Side-chain substitutions in a minibinder against a DUF5619 protein

The target is a DUF5619 domain-containing protein from Pseudomonadota, and the sequence used here may be a single domain of it. Its binding site spans helices, strands and loops, with nonpolar side chains set among charged ones.

Target sequence: MKIHRIASTGTAPDFDAALKRASAVADGQLGENMLLSWYDRERDLESPAHASECHVGCPTRGYWDYALNRGGALAVDFDDGRFVFCFRPLGDFAPPQ

The binder has 64 residues and meets this site with two helices joined by a loop.

Starting binder sequence: RTPEQEARIALLRENIANHEAMFGILRRRVAAGIEREFTIRAIEEMSLDYEKAKRTLAELEAIN

In silico complex, binder last:
């Protein structure tokens, strides 16, 4: 999965602002896309819920492996894993025009 | 439908279910008063991705 890293230069974004920016990056790099998974380190929360069965150091792996197994192509990473959003393209089979 | 279109439909249905499950978790946090305003904004932003996935699914399901 390609990693697009964003570093905060001032006030760090909240989840909603981070997701909005991540979606804009995905739109620019993938065109038509879908959000597969994400991780919020500060809240220890991931989507999909129950993506990981591991009890030590695995929440980031659960959302990551989930996306990899479903065609994830882009991870947008805020502040070295504070928020991570994983996307895949959806336009692969549409004819041009 | 092609097998690839069927795989996308299945993935979009899974994605929609994942969003709905996460909305349940986040709404329970709102009801408990845990980071209420932050959590409401998170739900609102995720709802945009949710609605986009539902629209894409509806388009793919219209294929004969």

All structures and binding effects described here are computed with a model, and none is measured. Each variant makes one substitution in the incumbent, the best design so far, and is compared with it.

What happens when binder Glu14, which lies against target Tyr66, hydrogen-bonds to it and forms a salt bridge with target Arg70, becomes Phe? The predicted effect is strongly negative, and the starting design remains the incumbent. The variant has no reliable bound arrangement to inspect. A phenyl ring can supply neither the hydrogen bond nor the negative charge, which probably contributes to the loss.

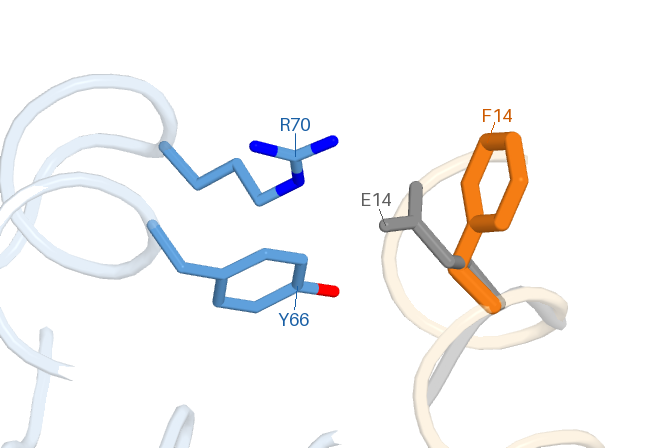
Glu14 to Phe, overlaid on the earlier design's pose, with the old side chain in gray, the new one in orange and target Tyr66 and Arg70 in blue. In every panel, a dashed line is a polar contact in that particular model; the text goes by what most predictions agree on, which may be fewer bonds.

Binder His19, in the first helix, only grazes target Leu35, so what does His19 to Ile do? It has a large negative predicted effect, and the binder cannot be placed with confidence. So light a contact does not explain the result, although a side chain branched close to the backbone may fit poorly here.

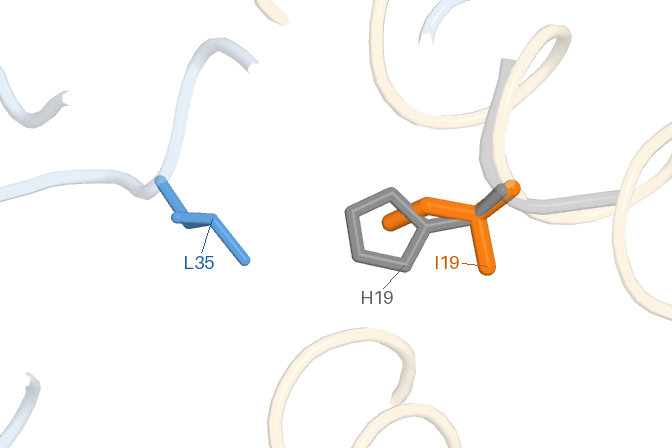
His19 to Ile beside target Leu35, overlaid on the earlier design's pose.

How does Glu59 to Tyr fare, late in the binder's second helix, where the glutamate has no lasting contact with the target? The predicted effect is positive, and this variant becomes the incumbent. Tyr59 rests against target Ala94, Pro95 and Pro96. Elsewhere, binder Thr56 now meets target Leu90 and Pro95, and binder Gln5 meets target Phe93. Aromatic rings often pair well with proline, so the gain likely comes from extending the interface along this loop.

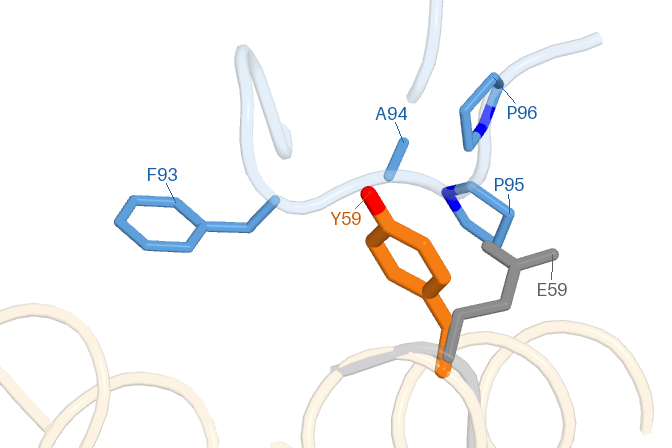
Glu59 to Tyr with target Phe93, Ala94, Pro95 and Pro96.

With Tyr59 carried forward, what follows from Met46 to Leu, where the binder's second helix meets target Phe15 and Trp38? The predicted effect is about neutral, so the incumbent keeps methionine. Leucine holds both aromatic partners and adds target Leu19, while binder Met22 loses touch with target Leu45. Either nonpolar side chain seems able to cover this patch.

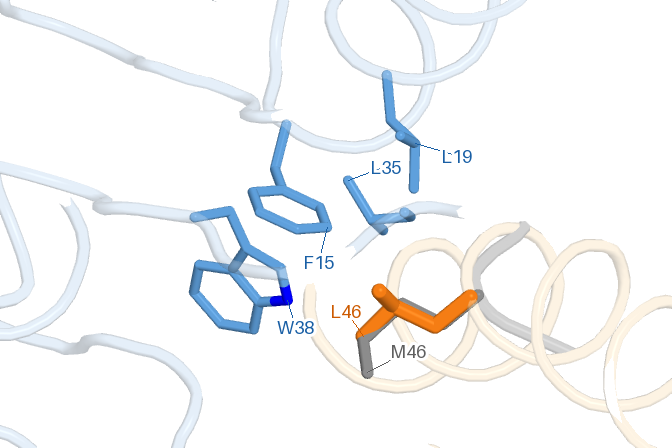
Met46 to Leu among target Phe15, Leu19, Leu35 and Trp38.

In the binder's loop, Glu35 forms a salt bridge with target Arg43. What is the result of Glu35 to Lys? The substitution is strongly negative in its predicted effect and yields no dependable model of the complex. Reversing the charge probably turns attraction to the arginine into repulsion.

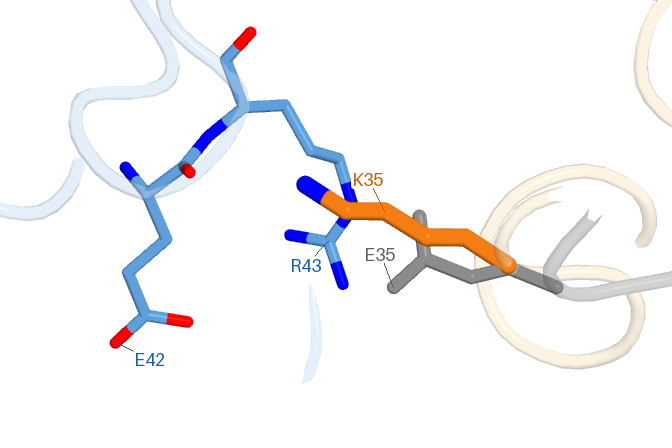
Glu35 to Lys near target Glu42 and Arg43, overlaid on the earlier design's pose.

What about Leu11 to Trp, where the binder's first helix sits against target Met34, Leu36 and Arg70? Here the predicted effect is large and negative, and the binder's position becomes uncertain. Tryptophan is also hydrophobic, but its rigid double ring may be too bulky for a space that suits leucine.

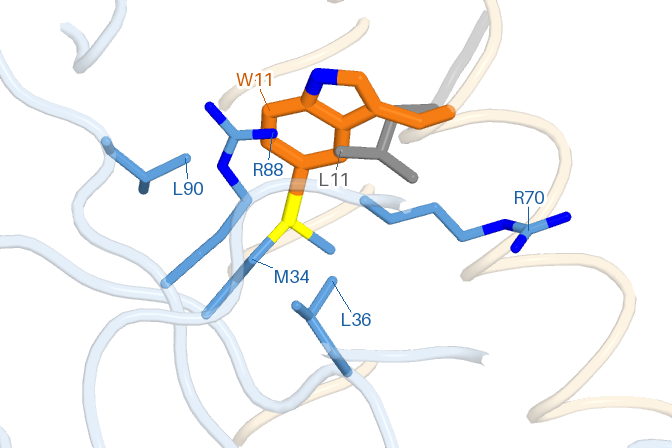
Leu11 to Trp with target Met34, Leu36, Arg70, Arg88 and Leu90.

Early in the second helix, binder Phe38 contacts target Asp14, Phe15 and Arg43. What does Phe38 to Tyr change? The predicted effect is positive, giving a new incumbent with both Tyr38 and Tyr59. The ring keeps its neighbors, and the residue adds hydrogen bonds to Arg43 and the backbone of Phe15. The likely advantage is a hydroxyl that reaches polar partners without sacrificing aromatic packing. Contacts also shift along the first helix: binder Leu12 takes over from Glu4 and Gln5 against target Phe93, and binder Leu11 leaves target Leu36.

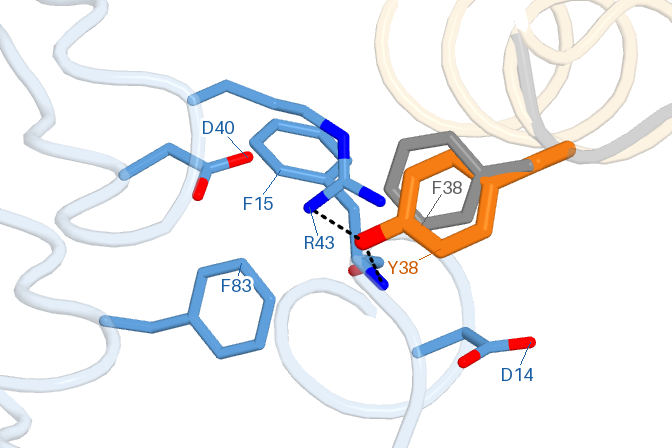
Phe38 to Tyr with target Asp14, Phe15, Asp40, Arg43 and Phe83.

How does the binder respond to Glu14 to Asp, which shortens the acid that engages target Tyr66 and Arg70? A strongly negative effect is predicted. Aspartate retains the hydrogen bond and salt bridge but no longer lies against Tyr66, and binder Tyr38 loses its hydrogen bonds to the target. The shorter side chain may reach its partners only by shifting the binder. Taken with the phenylalanine variant, this suggests that length matters as well as charge.

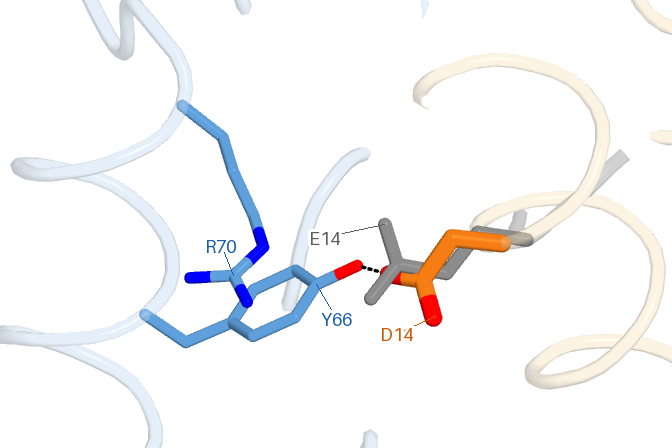
Glu14 to Asp beside target Tyr66 and Arg70.

Binder Asp49, in the second helix, touches target Leu35. Where does Asp49 to His rank? Its predicted effect is roughly neutral, and the incumbent stands. Histidine keeps the Leu35 contact, reaches target Leu19 and hydrogen-bonds to target Ser23. These additions bring no clear benefit, perhaps because the new hydrogen bond merely replaces one with water.

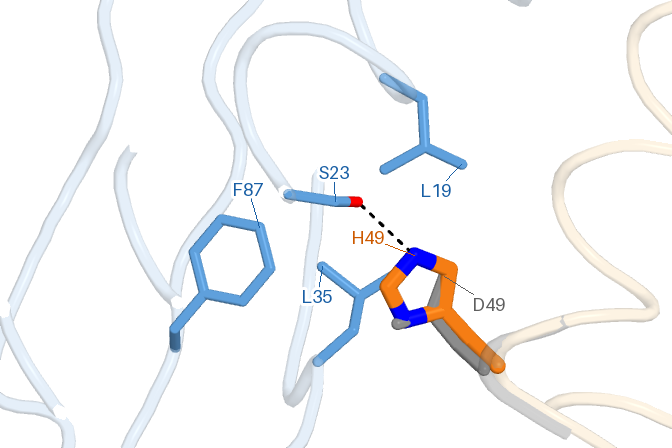
Asp49 to His with target Leu19, Ser23, Leu35 and Phe87.

What comes of Tyr38 to His, given that the binder's tyrosine contacts target Asp14, Phe15 and Arg43 and hydrogen-bonds to the latter two? The predicted effect is sharply negative. Histidine stays against Asp14 and Phe15 and finds a hydrogen bond to target Asp16, but gives up Arg43 and the bond to the Phe15 backbone. Binder Met46 also loses Phe15. The smaller ring probably cannot span the surface that both phenylalanine and tyrosine cover.

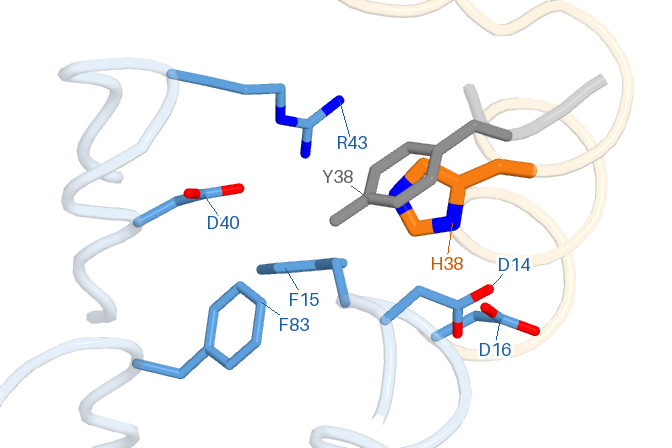
Tyr38 to His with target Asp14, Phe15, Asp16, Asp40, Arg43 and Phe83.

How does His19 to Tyr compare, putting a larger ring where the binder just brushes target Leu35? This variant has a strongly negative predicted effect and no trustworthy bound structure. Since isoleucine also fares badly, histidine's particular shape or polarity may support the binder's own structure. Its target contact offers no explanation.

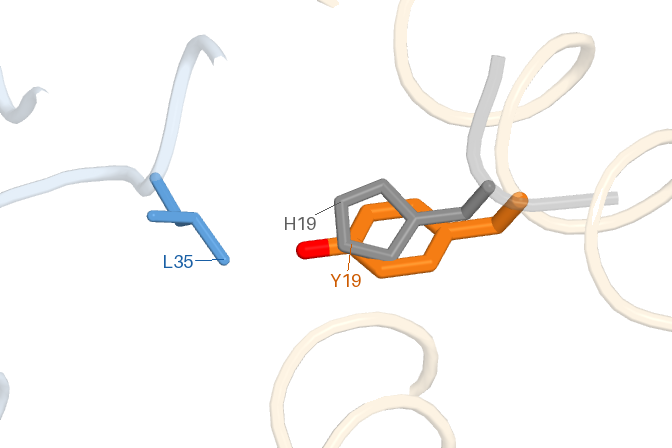
His19 to Tyr beside target Leu35, overlaid on the earlier design's pose.

In the incumbent, binder Leu11 nestles against target Met34, Arg70 and Arg88. What happens with Leu11 to Thr? The predicted effect is negative by a wide margin, and the model finds no convincing placement. Threonine is smaller, more polar and less suited to a helix. Together with the tryptophan variant, it suggests a need for a medium-sized nonpolar side chain.

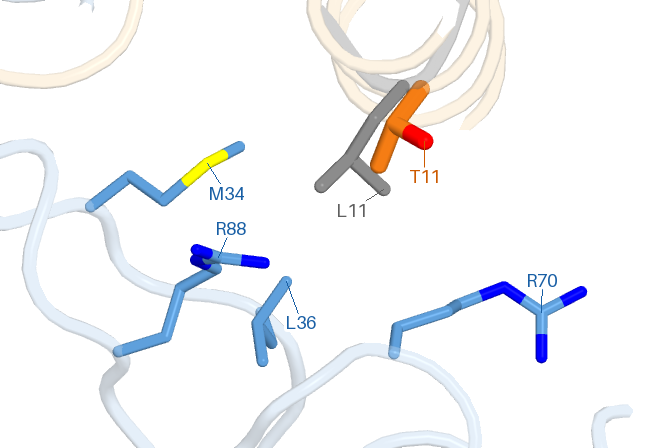
Leu11 to Thr with target Met34, Leu36, Arg70 and Arg88, overlaid on the earlier design's pose.

What does Glu45 to Pro do within the binder's second helix, where the glutamate lies along target Asp16, Leu19 and Lys20? It produces a large negative predicted effect. Proline keeps Asp16 and Leu19 but misses Lys20, while binder Tyr38 loses its hydrogen bonds and its contact with target Asp14. Proline lacks the backbone hydrogen that a helix uses for bonding, so it likely distorts the helix and displaces Tyr38 two turns away.

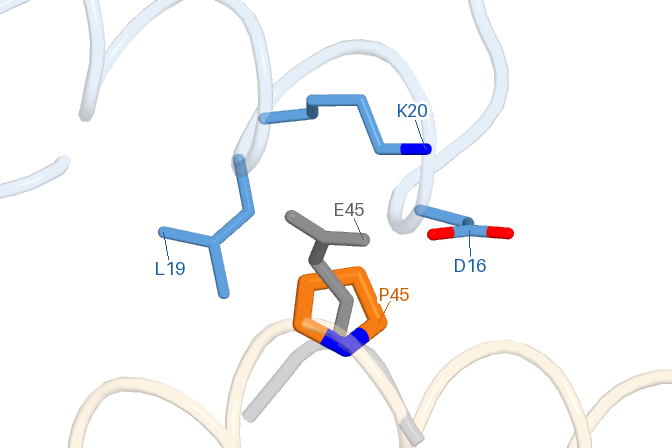
Glu45 to Pro with target Asp16, Leu19 and Lys20.

With Tyr38 and Tyr59 in place, binder Glu14 still engages target Tyr66 and Arg70. How does Glu14 to Phe fare in this setting? As in the starting design, the predicted effect is strongly negative and the bound arrangement is unresolved. Gains elsewhere apparently cannot make up for removing this glutamate.

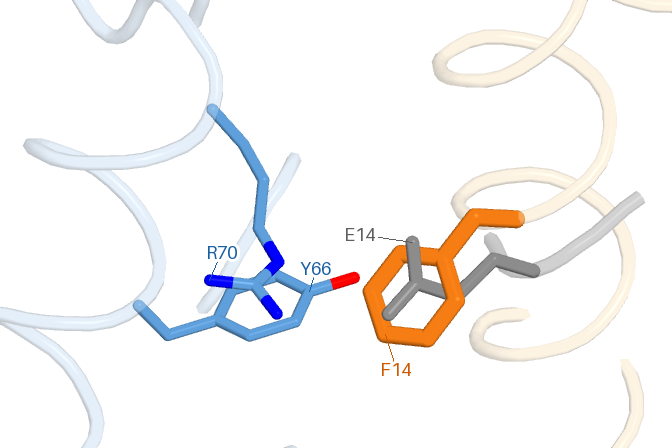
Glu14 to Phe with target Tyr66 and Arg70.

Binder Met22 extends from the first helix onto target Trp38, Leu45 and Ser47, all in strands. What follows from Met22 to Gln? The effect is predicted to be heavily negative. Glutamine keeps Trp38 and Ser47 and hydrogen-bonds to the backbone of target Glu46, but loses Leu45. Binder Tyr38 also loses its hydrogen bond to target Arg43. Despite its similar length, a polar amide is probably a poor match for this largely nonpolar surface.

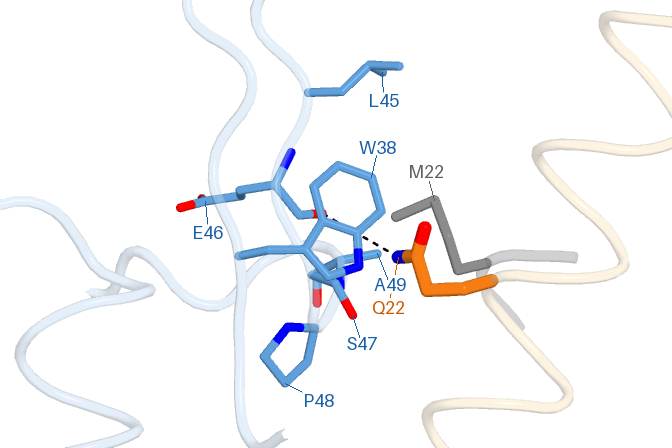
Met22 to Gln with target Trp38 and the stretch from Leu45 through Ala49.

What is the effect of Lys52 to Arg in the binder's second helix, where lysine hydrogen-bonds to the backbone of target Asn33? The prediction is essentially neutral, and lysine stays. Arginine preserves that bond, adds another to Asn33 and forms a salt bridge with target Asp27. The cost of ordering a flexible, charged side chain may offset these additions.

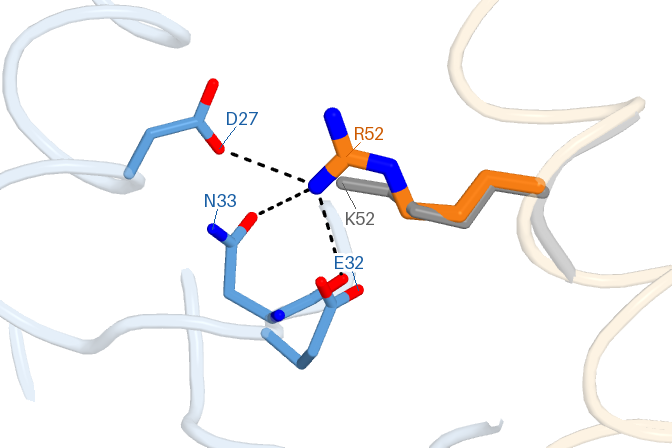
Lys52 to Arg near target Asp27, Glu32 and Asn33.

Early in the first helix, binder Arg8 lies against target Asp92 and Phe93 and forms a salt bridge with the aspartate. How does Arg8 to Asn turn out? Its predicted effect is strongly negative. Asparagine retains only Phe93, binder Met22 loses target Leu45, and binder Tyr38 loses its hydrogen bonds, although new contacts appear near it. Arginine's reach and charge likely help hold the whole binder in position.

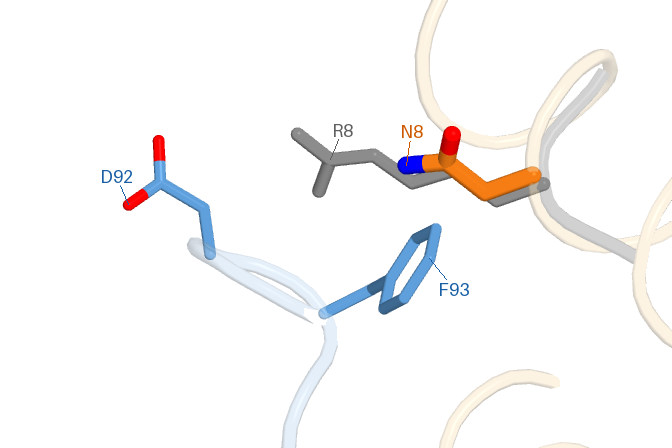
Arg8 to Asn beside target Asp92 and Phe93.

What about Leu26 to Ala, at a position in the binder's first helix that only skims target Leu45? A large negative effect is predicted, with no reliable placement of the binder. The faint target contact does not account for this. Leucine may instead brace the two helices against each other, a role for which alanine would be too small.

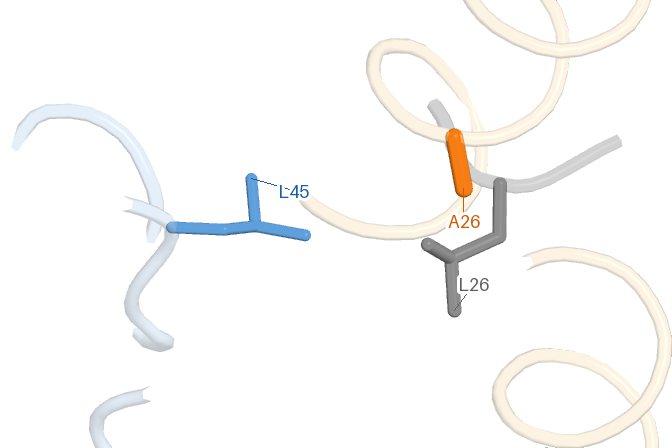
Leu26 to Ala near target Leu45, overlaid on the earlier design's pose.

The best design overall carries Glu59 to Tyr and Phe38 to Tyr. Relative to the start, their combined predicted effect is strongly positive, and the interface is modelled with confidence.

Final binder sequence: RTPEQEARIALLRENIANHEAMFGILRRRVAAGIEREYTIRAIEEMSLDYEKAKRTLAYLEAIN

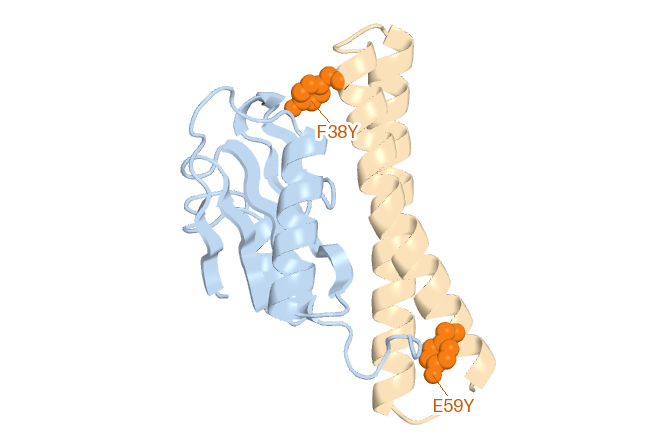
The whole final complex, with the target in pale blue, the binder in pale orange and the substituted side chains, Tyr38 and Tyr59, as orange spheres.

Against this target, the predictions favor a binder with well-fitted nonpolar side chains: leucine at position 11 against target Met34, methionine at 22 against target Trp38 and Leu45, and methionine or leucine at 46 against target Phe15 and Trp38. They also favor tyrosine at 38, where it combines packing with hydrogen bonds to target Phe15 and Arg43, and at 59, where it covers the target loop from Ala94 through Pro96.

The preferred charged residues pair binder Arg8 with target Asp92, binder Glu14 with target Arg70 and its neighbor Tyr66, and binder Glu35 with target Arg43. There is more freedom at binder position 49, which accepts aspartate or histidine, and at 52, which accepts lysine or arginine. Extra contacts at either bring no clear predicted gain.

The predictions argue against shortening the side chains at binder positions 8 and 14, reversing the charge at 35, shrinking the ring at 38, adding bulk at 11, making 11 or 22 polar, and placing proline in the middle of the second helix. They also favor keeping binder His19 and Leu26, even though both make little contact with the target.